# A nanobody against a copepod thioredoxin, edit by edit

The starting design was a 124-residue nanobody that lay with its CDR3 loop and part of its framework against the target, thioredoxin-2 isoform X1 from *Eurytemora carolleeae*. All structures and outcomes here were computed, not measured in a laboratory.

Target: MYGRIRQVRSIFDFESELSMSGSSLIVVHFFARWSGPSQMIKTELERLASHHPDTVFVEVDVDGCERIAERYEISTLPSFLLIQNHKVITTLTGCDLFGLSEQITRNK

Starting design: QVQLVESGGGLVQPGGSLRLSCAASGFTFSDYTMGWFRQDPGKEREFVAALLAKSGSTAYADSVKGRFTISRDNAKNTLYLQMNNPKPEDTAVYYCARALWKDVDDPGAVFAYWGQGTQVTVSS

Numbering runs sequentially along each chain rather than by an antibody scheme.

In CDR3, Val110 nestled among target Val62 and Ile74 through Leu77. Backbone hydrogen bonds joined binder Val110 to target Ser75 and binder Gly108 to target Leu77. Binder Leu100, Trp101 and Ala112 faced the target helix carrying Glu66 and Glu70. Binder Phe37, Phe111 and Trp114 gathered around Trp34 in a target loop, while binder Glu44 touched the target's neighboring Arg33.

Each trial edited the best design so far, called the reference, and was compared with it. Edits were carried forward only where stated.

## Trial 1: Phe111 to Val

Binder Phe111 rested against target Trp34. For Phe111 to Val, the predicted binding verdict was strongly unfavorable. The variant had no reliable pose, perhaps because valine was too short to replace the contact between aromatic rings.

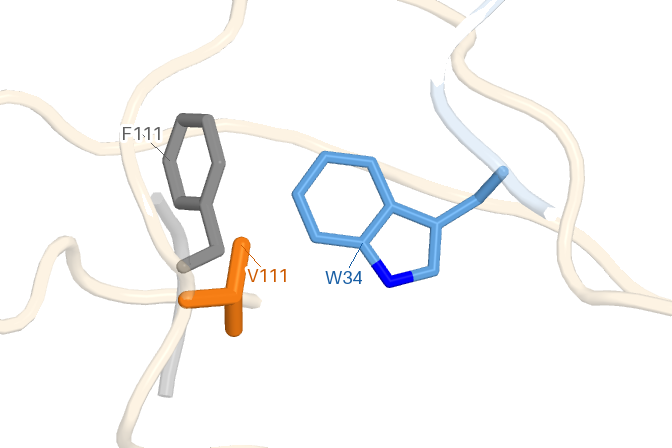
Phe111 to Val overlaid on the reference pose near target Trp34, with the old side chain gray, the new one orange and the target blue. The close-ups each come from a single predicted structure, whose polar contacts are dashed; a bond that most other predictions lack is treated as absent in the text.

## Trial 2: Ala109 to Leu

Binder Ala109 only grazed target Trp34, Ser75 and Thr76. The leucine variant was predicted to bind far less strongly. It could not be placed with confidence, suggesting that sparse contact need not mean spare room.

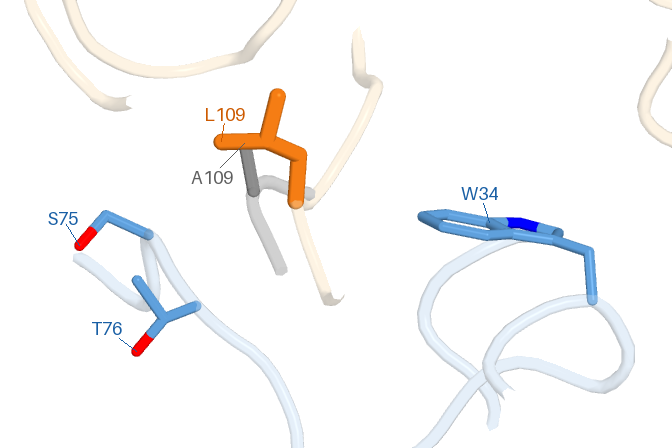
Ala109 to Leu beside target Trp34, Ser75 and Thr76.

## Trial 3: Ala109 to Gly

This edit removed the methyl group from the same lightly touching alanine. The prediction flagged a possible large affinity loss. No convincing arrangement emerged, and glycine's flexibility may have loosened the loop between its backbone hydrogen bonds.

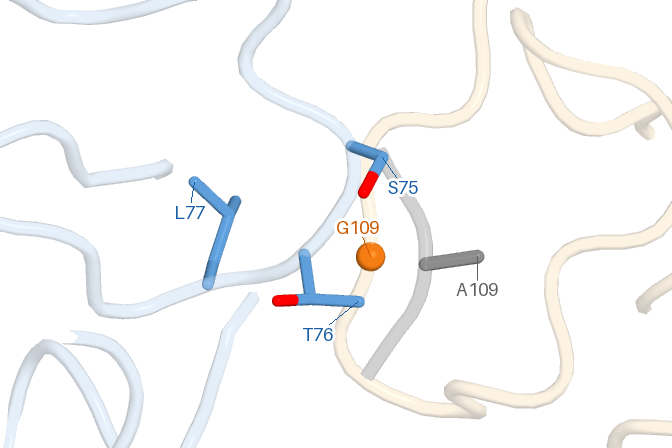
Ala109 to Gly overlaid on the reference pose, with target Ser75, Thr76 and Leu77.

## Trial 4: Leu100 to Asn

Binder Leu100 leaned on target Glu70. With asparagine there, the computed binding verdict was unfavorable. Asn100 formed a hydrogen bond to the backbone of target Ile74, but binder Trp101 lost its own bond to that backbone and its contact with Glu70. The exchange apparently cost more than it returned.

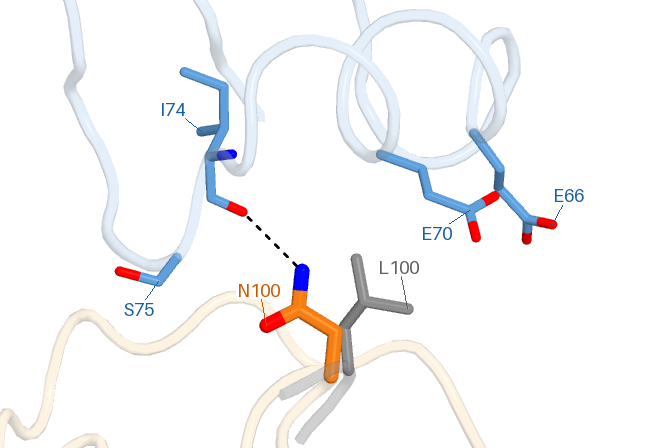
Leu100 to Asn among target Glu66, Glu70, Ile74 and Ser75.

## Trial 5: Val110 to Thr

Binder Val110 contacted target Val62 and Ile74 through Leu77. The threonine variant was expected to bind much more weakly, and its placement was uncertain. Threonine has nearly valine's shape, so the likely problem was a hydroxyl among hydrophobic neighbors.

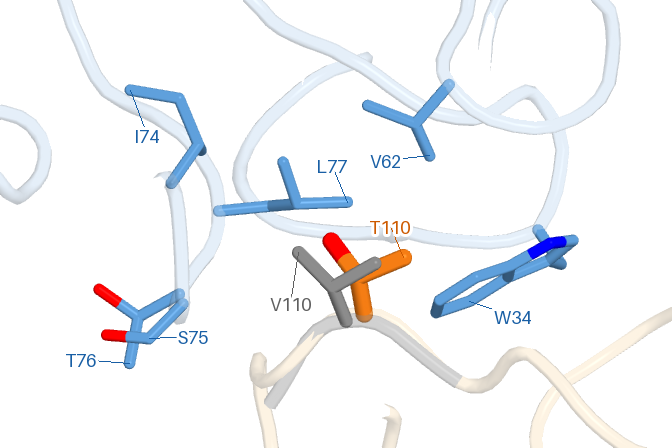
Val110 to Thr overlaid on the reference pose, with target Trp34, Val62 and Ile74 through Leu77.

## Trial 6: Ala109 to His

Histidine replaced the binder alanine that skimmed target Trp34, Ser75 and Thr76. A possible steep drop in predicted affinity was flagged. There was no dependable pose to inspect, but the ring may have been hard to accommodate.

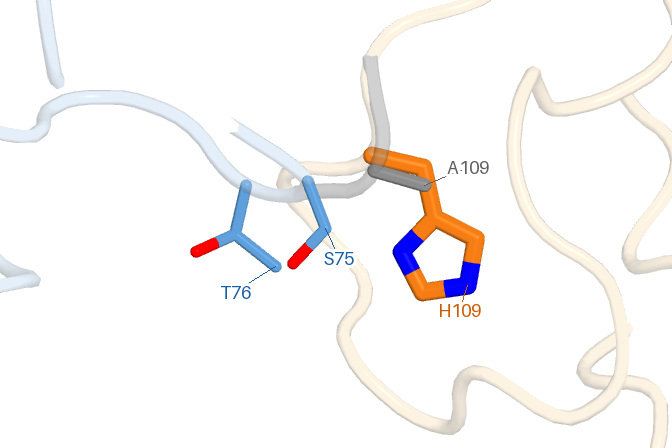
Ala109 to His overlaid on the reference pose, with target Ser75 and Thr76.

## Trial 7: Phe111 to Gln

Glutamine replaced the binder ring lying against target Trp34. The modelled binding verdict was very unfavorable, with no well-defined complex. A flexible, polar amide was probably a poor substitute for a broad hydrophobic face.

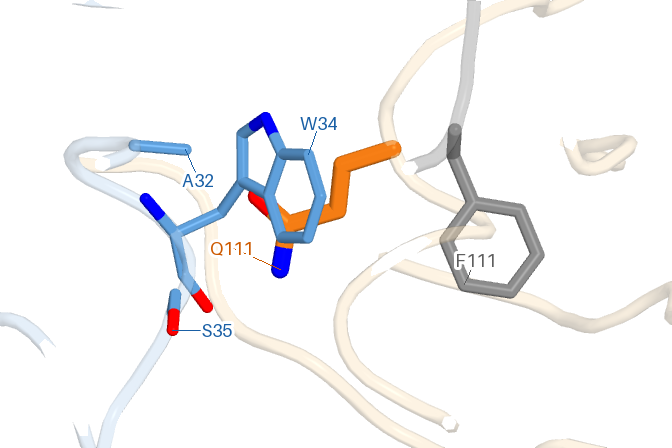
Phe111 to Gln overlaid on the reference pose, with target Ala32, Trp34 and Ser35.

## Trial 8: Leu100 to Val

This edit shortened the binder side chain touching target Glu70. The variant was predicted to bind far less strongly and lacked a trustworthy pose. Valine branches closer to the backbone than leucine, so it may have altered the loop's shape as well as its reach.

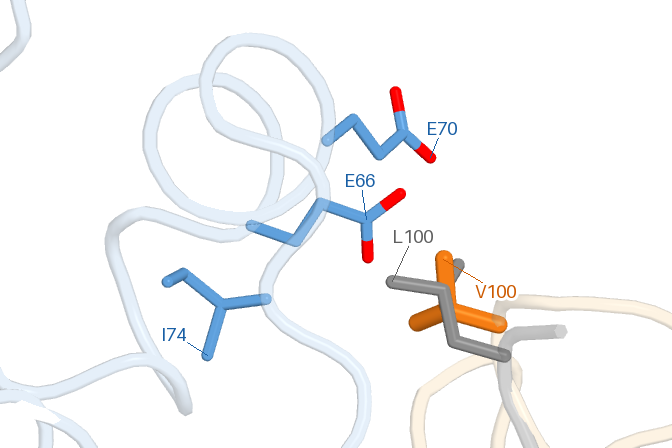
Leu100 to Val beside target Glu66, Glu70 and Ile74.

## Trial 9: Ala109 to Trp

The largest side chain replaced binder Ala109, at the fringe of target Trp34, Ser75 and Thr76. The calculation flagged a possible major affinity loss. The binder's position was unresolved, plausibly because the indole disrupted CDR3.

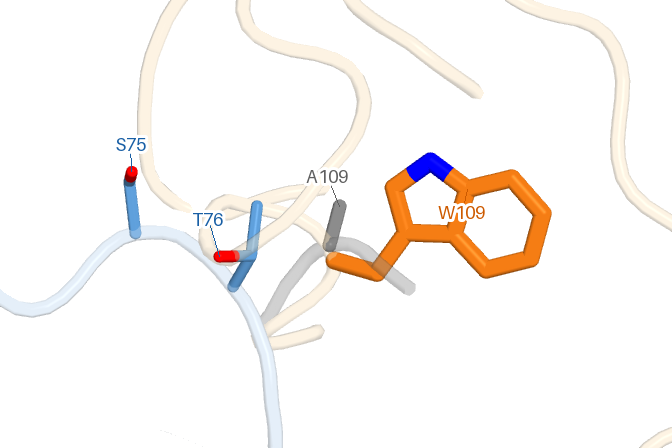
Ala109 to Trp overlaid on the reference pose, with target Ser75 and Thr76.

## Trial 10: Asp106 to Tyr

Binder Asp106 sat against target Thr76. For tyrosine, the predicted binding verdict was strongly unfavorable, and no reliable pose remained. Aspartate often supports loop turns, a role that a bulky ring might not have filled.

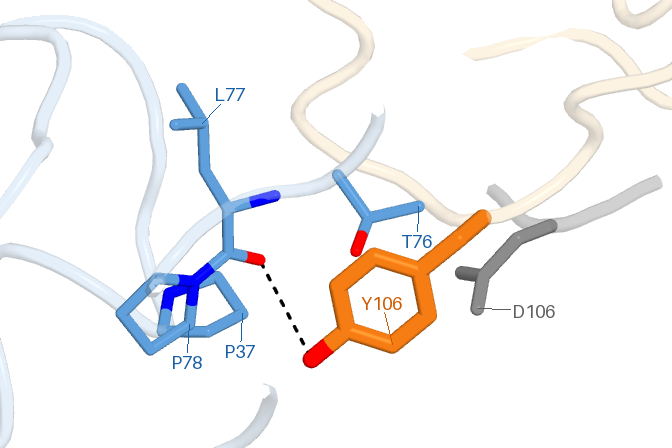
Asp106 to Tyr near target Pro37, Thr76, Leu77 and Pro78.

## Trial 11: Phe111 to His

This edit exchanged the binder ring beside target Trp34 for a smaller, more polar one. The variant was expected to bind much less strongly and could not be confidently positioned. Aromatic character alone seemed insufficient.

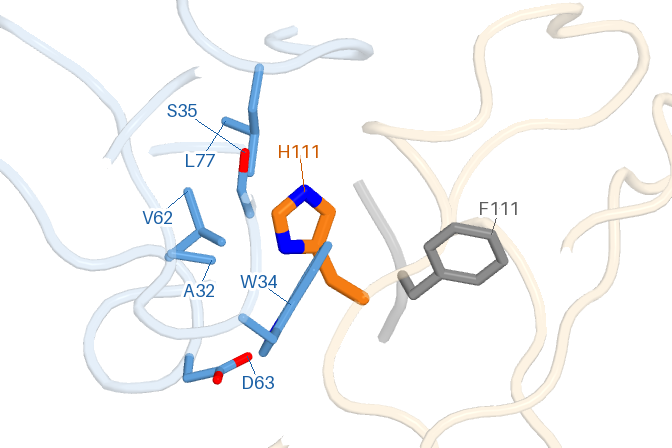
Phe111 to His overlaid on the reference pose, with target residues including Trp34, Val62 and Asp63.

## Trial 12: Val104 to Asp

Binder Val104 just brushed target Ser75 and Thr76. Aspartate drew a flag for a possible large fall in computed affinity. No clear pose emerged, and valine's faint target contacts did not explain so large an effect.

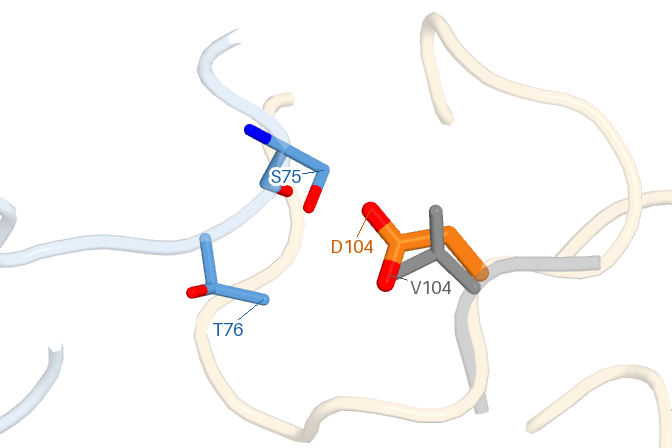
Val104 to Asp overlaid on the reference pose, with target Ser75 and Thr76.

## Trial 13: Val104 to Ala

Alanine trimmed the same binder valine near target Ser75 and Thr76 without adding charge. The modelled binding verdict was very unfavorable, again with uncertain placement. Both results suggested that valine's hydrophobic bulk supported the loop itself.

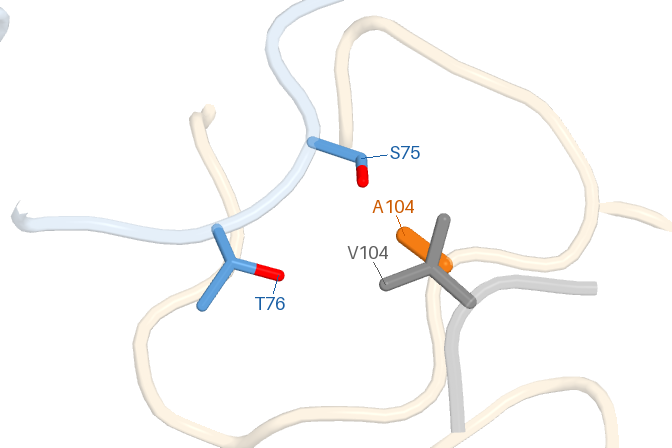
Val104 to Ala beside target Ser75 and Thr76.

## Trial 14: Phe111 to Glu

This edit put a negative charge where binder Phe111 met target Trp34. The variant was predicted to bind far more weakly, with no convincing pose. As with the other replacements here, losing the large nonpolar ring was the likely cause.

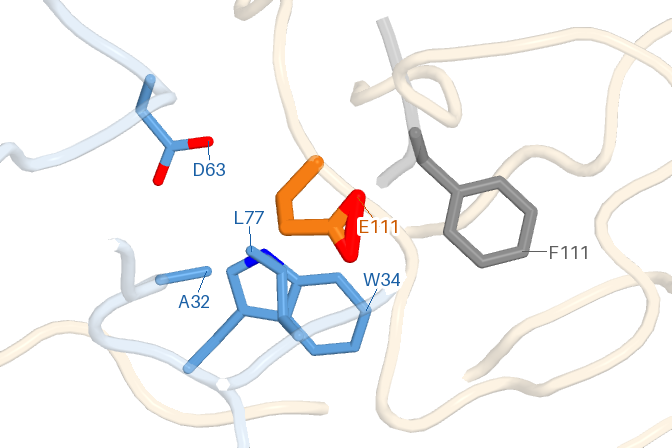
Phe111 to Glu among target Ala32, Trp34, Asp63 and Leu77.

## Trial 15: Asp106 to Phe

Phenylalanine replaced the binder aspartate touching target Thr76. The prediction flagged a possible severe affinity loss and left the complex poorly defined. The resemblance to tyrosine's result pointed to added bulk or the missing carboxylate.

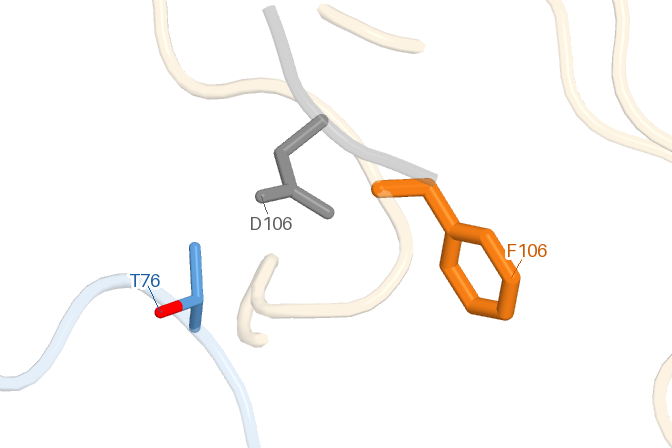
Asp106 to Phe overlaid on the reference pose, with target Thr76.

## Trial 16: Leu100 to Arg

Binder Leu100 offered a nonpolar surface to the acidic target Glu70. With arginine, the computed binding verdict was favorable, and this variant became the reference.

Arg100 formed salt bridges with target Glu66 and Glu70 while still resting against Glu70. Binder Trp101 lost contact with target Glu70, as did binder Val110 with target Val62. Matching the acidic helix with a long, positive side chain probably outweighed those losses.

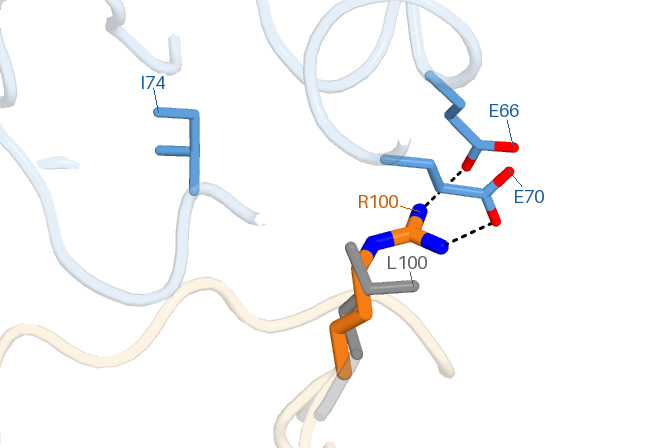
Leu100 to Arg beside target Glu66, Glu70 and Ile74.

## Trial 17: Gly108 to Asn

Binder Gly108 shared a backbone hydrogen bond with target Leu77. The asparagine variant was predicted to bind more strongly and became the reference, carrying both Arg100 and Asn108.

The backbone bond persisted, and binder Val104 settled against target Ser75. Binder Glu44 lost the salt bridge it had made with target Arg33 in the previous reference. Asn108 added no target contact of its own, so it may have helped by restricting the loop's flexibility.

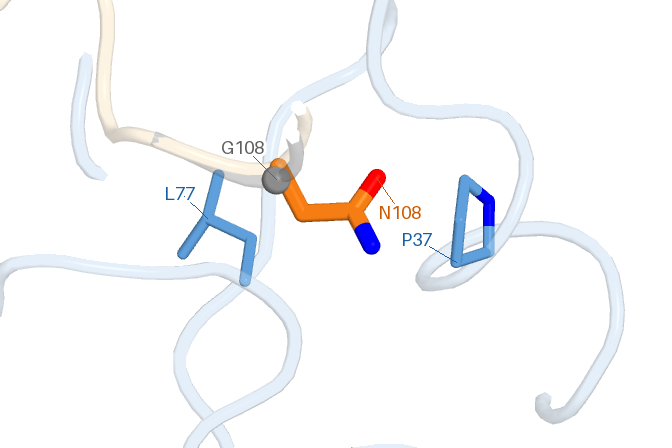
Gly108 to Asn near target Pro37 and Leu77.

## Trial 18: Ala109 to Leu, with Arg100 and Asn108

Binder Ala109 still made only glancing contact with target Trp34, Ser75 and Thr76. Leucine was flagged for a possible large loss of predicted affinity.

Leu109 likewise only grazed those residues. Binder Glu44 regained its salt bridge with target Arg33, but binder Val104 lost its packing against target Ser75. The extra bulk may have shifted the loop without adding useful contact.

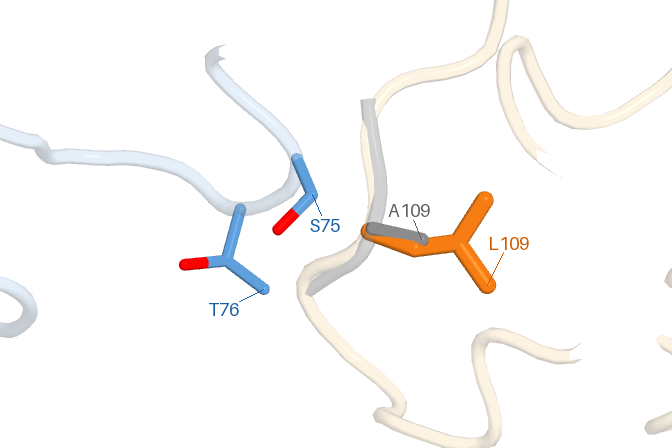
Ala109 to Leu beside target Ser75 and Thr76.

## Trial 19: Trp101 to Val

In the reference, binder Trp101 lay against target Glu70, Glu73 and Ser75 and hydrogen-bonded to the Ile74 backbone. The valine variant was expected to bind less strongly.

Val101 merely brushed Ser75. Again, binder Glu44 recovered its bridge to target Arg33 while binder Val104 lost its packing on Ser75. The decline probably reflected the loss of tryptophan's broad surface and hydrogen-bond donor.

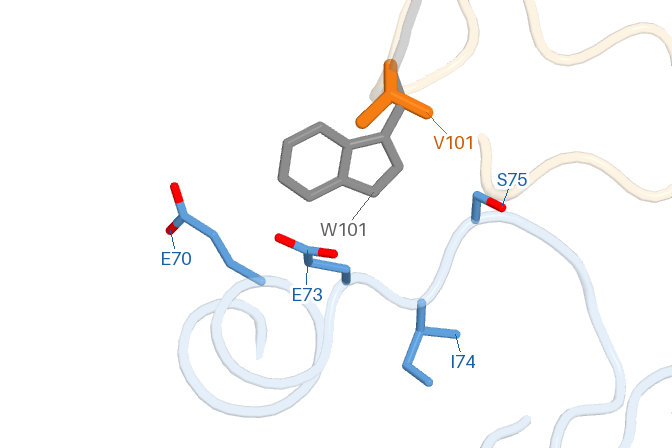
Trp101 to Val among target Glu70, Glu73, Ile74 and Ser75.

## The final design

The best design combined Leu100 to Arg with Gly108 to Asn. It was predicted to be far better than the start, with a confidently modelled interface.

Final design: QVQLVESGGGLVQPGGSLRLSCAASGFTFSDYTMGWFRQDPGKEREFVAALLAKSGSTAYADSVKGRFTISRDNAKNTLYLQMNNPKPEDTAVYYCARARWKDVDDPNAVFAYWGQGTQVTVSS

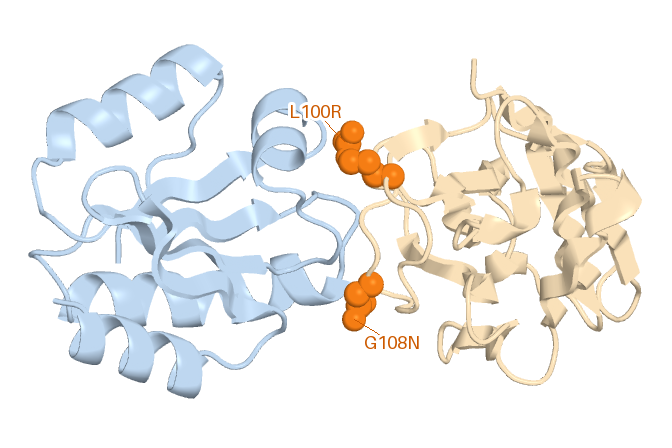
The final complex, with the target pale blue, the binder pale orange, and binder Arg100 and Asn108 side chains as orange spheres.

## What this target wants from a binder

At the target's acidic helix, the predictions favored arginine at binder position 100, reaching both Glu66 and Glu70. Asparagine and valine fared worse than leucine there. Next door, tryptophan at 101 supplied broad packing and a hydrogen bond that valine lacked.

Around target Trp34, they favored phenylalanine at binder position 111 over smaller, polar or charged replacements. Framework Phe37, Arg45 and Trp114 completed that patch in the final design, with Arg45 also forming a salt bridge to target Asp63, although these positions were never varied.

Along target Ile74 through Leu77, the predictions favored a hydrophobic valine at binder position 110 and asparagine at 108, both hydrogen-bonded through their backbones. They argued against a hydroxyl at 110, aromatic rings in place of Asp106, shrinking or charging Val104, and making Ala109 either larger or smaller. Even binder residues that scarcely met the target appeared to matter, probably by holding CDR3 in shape.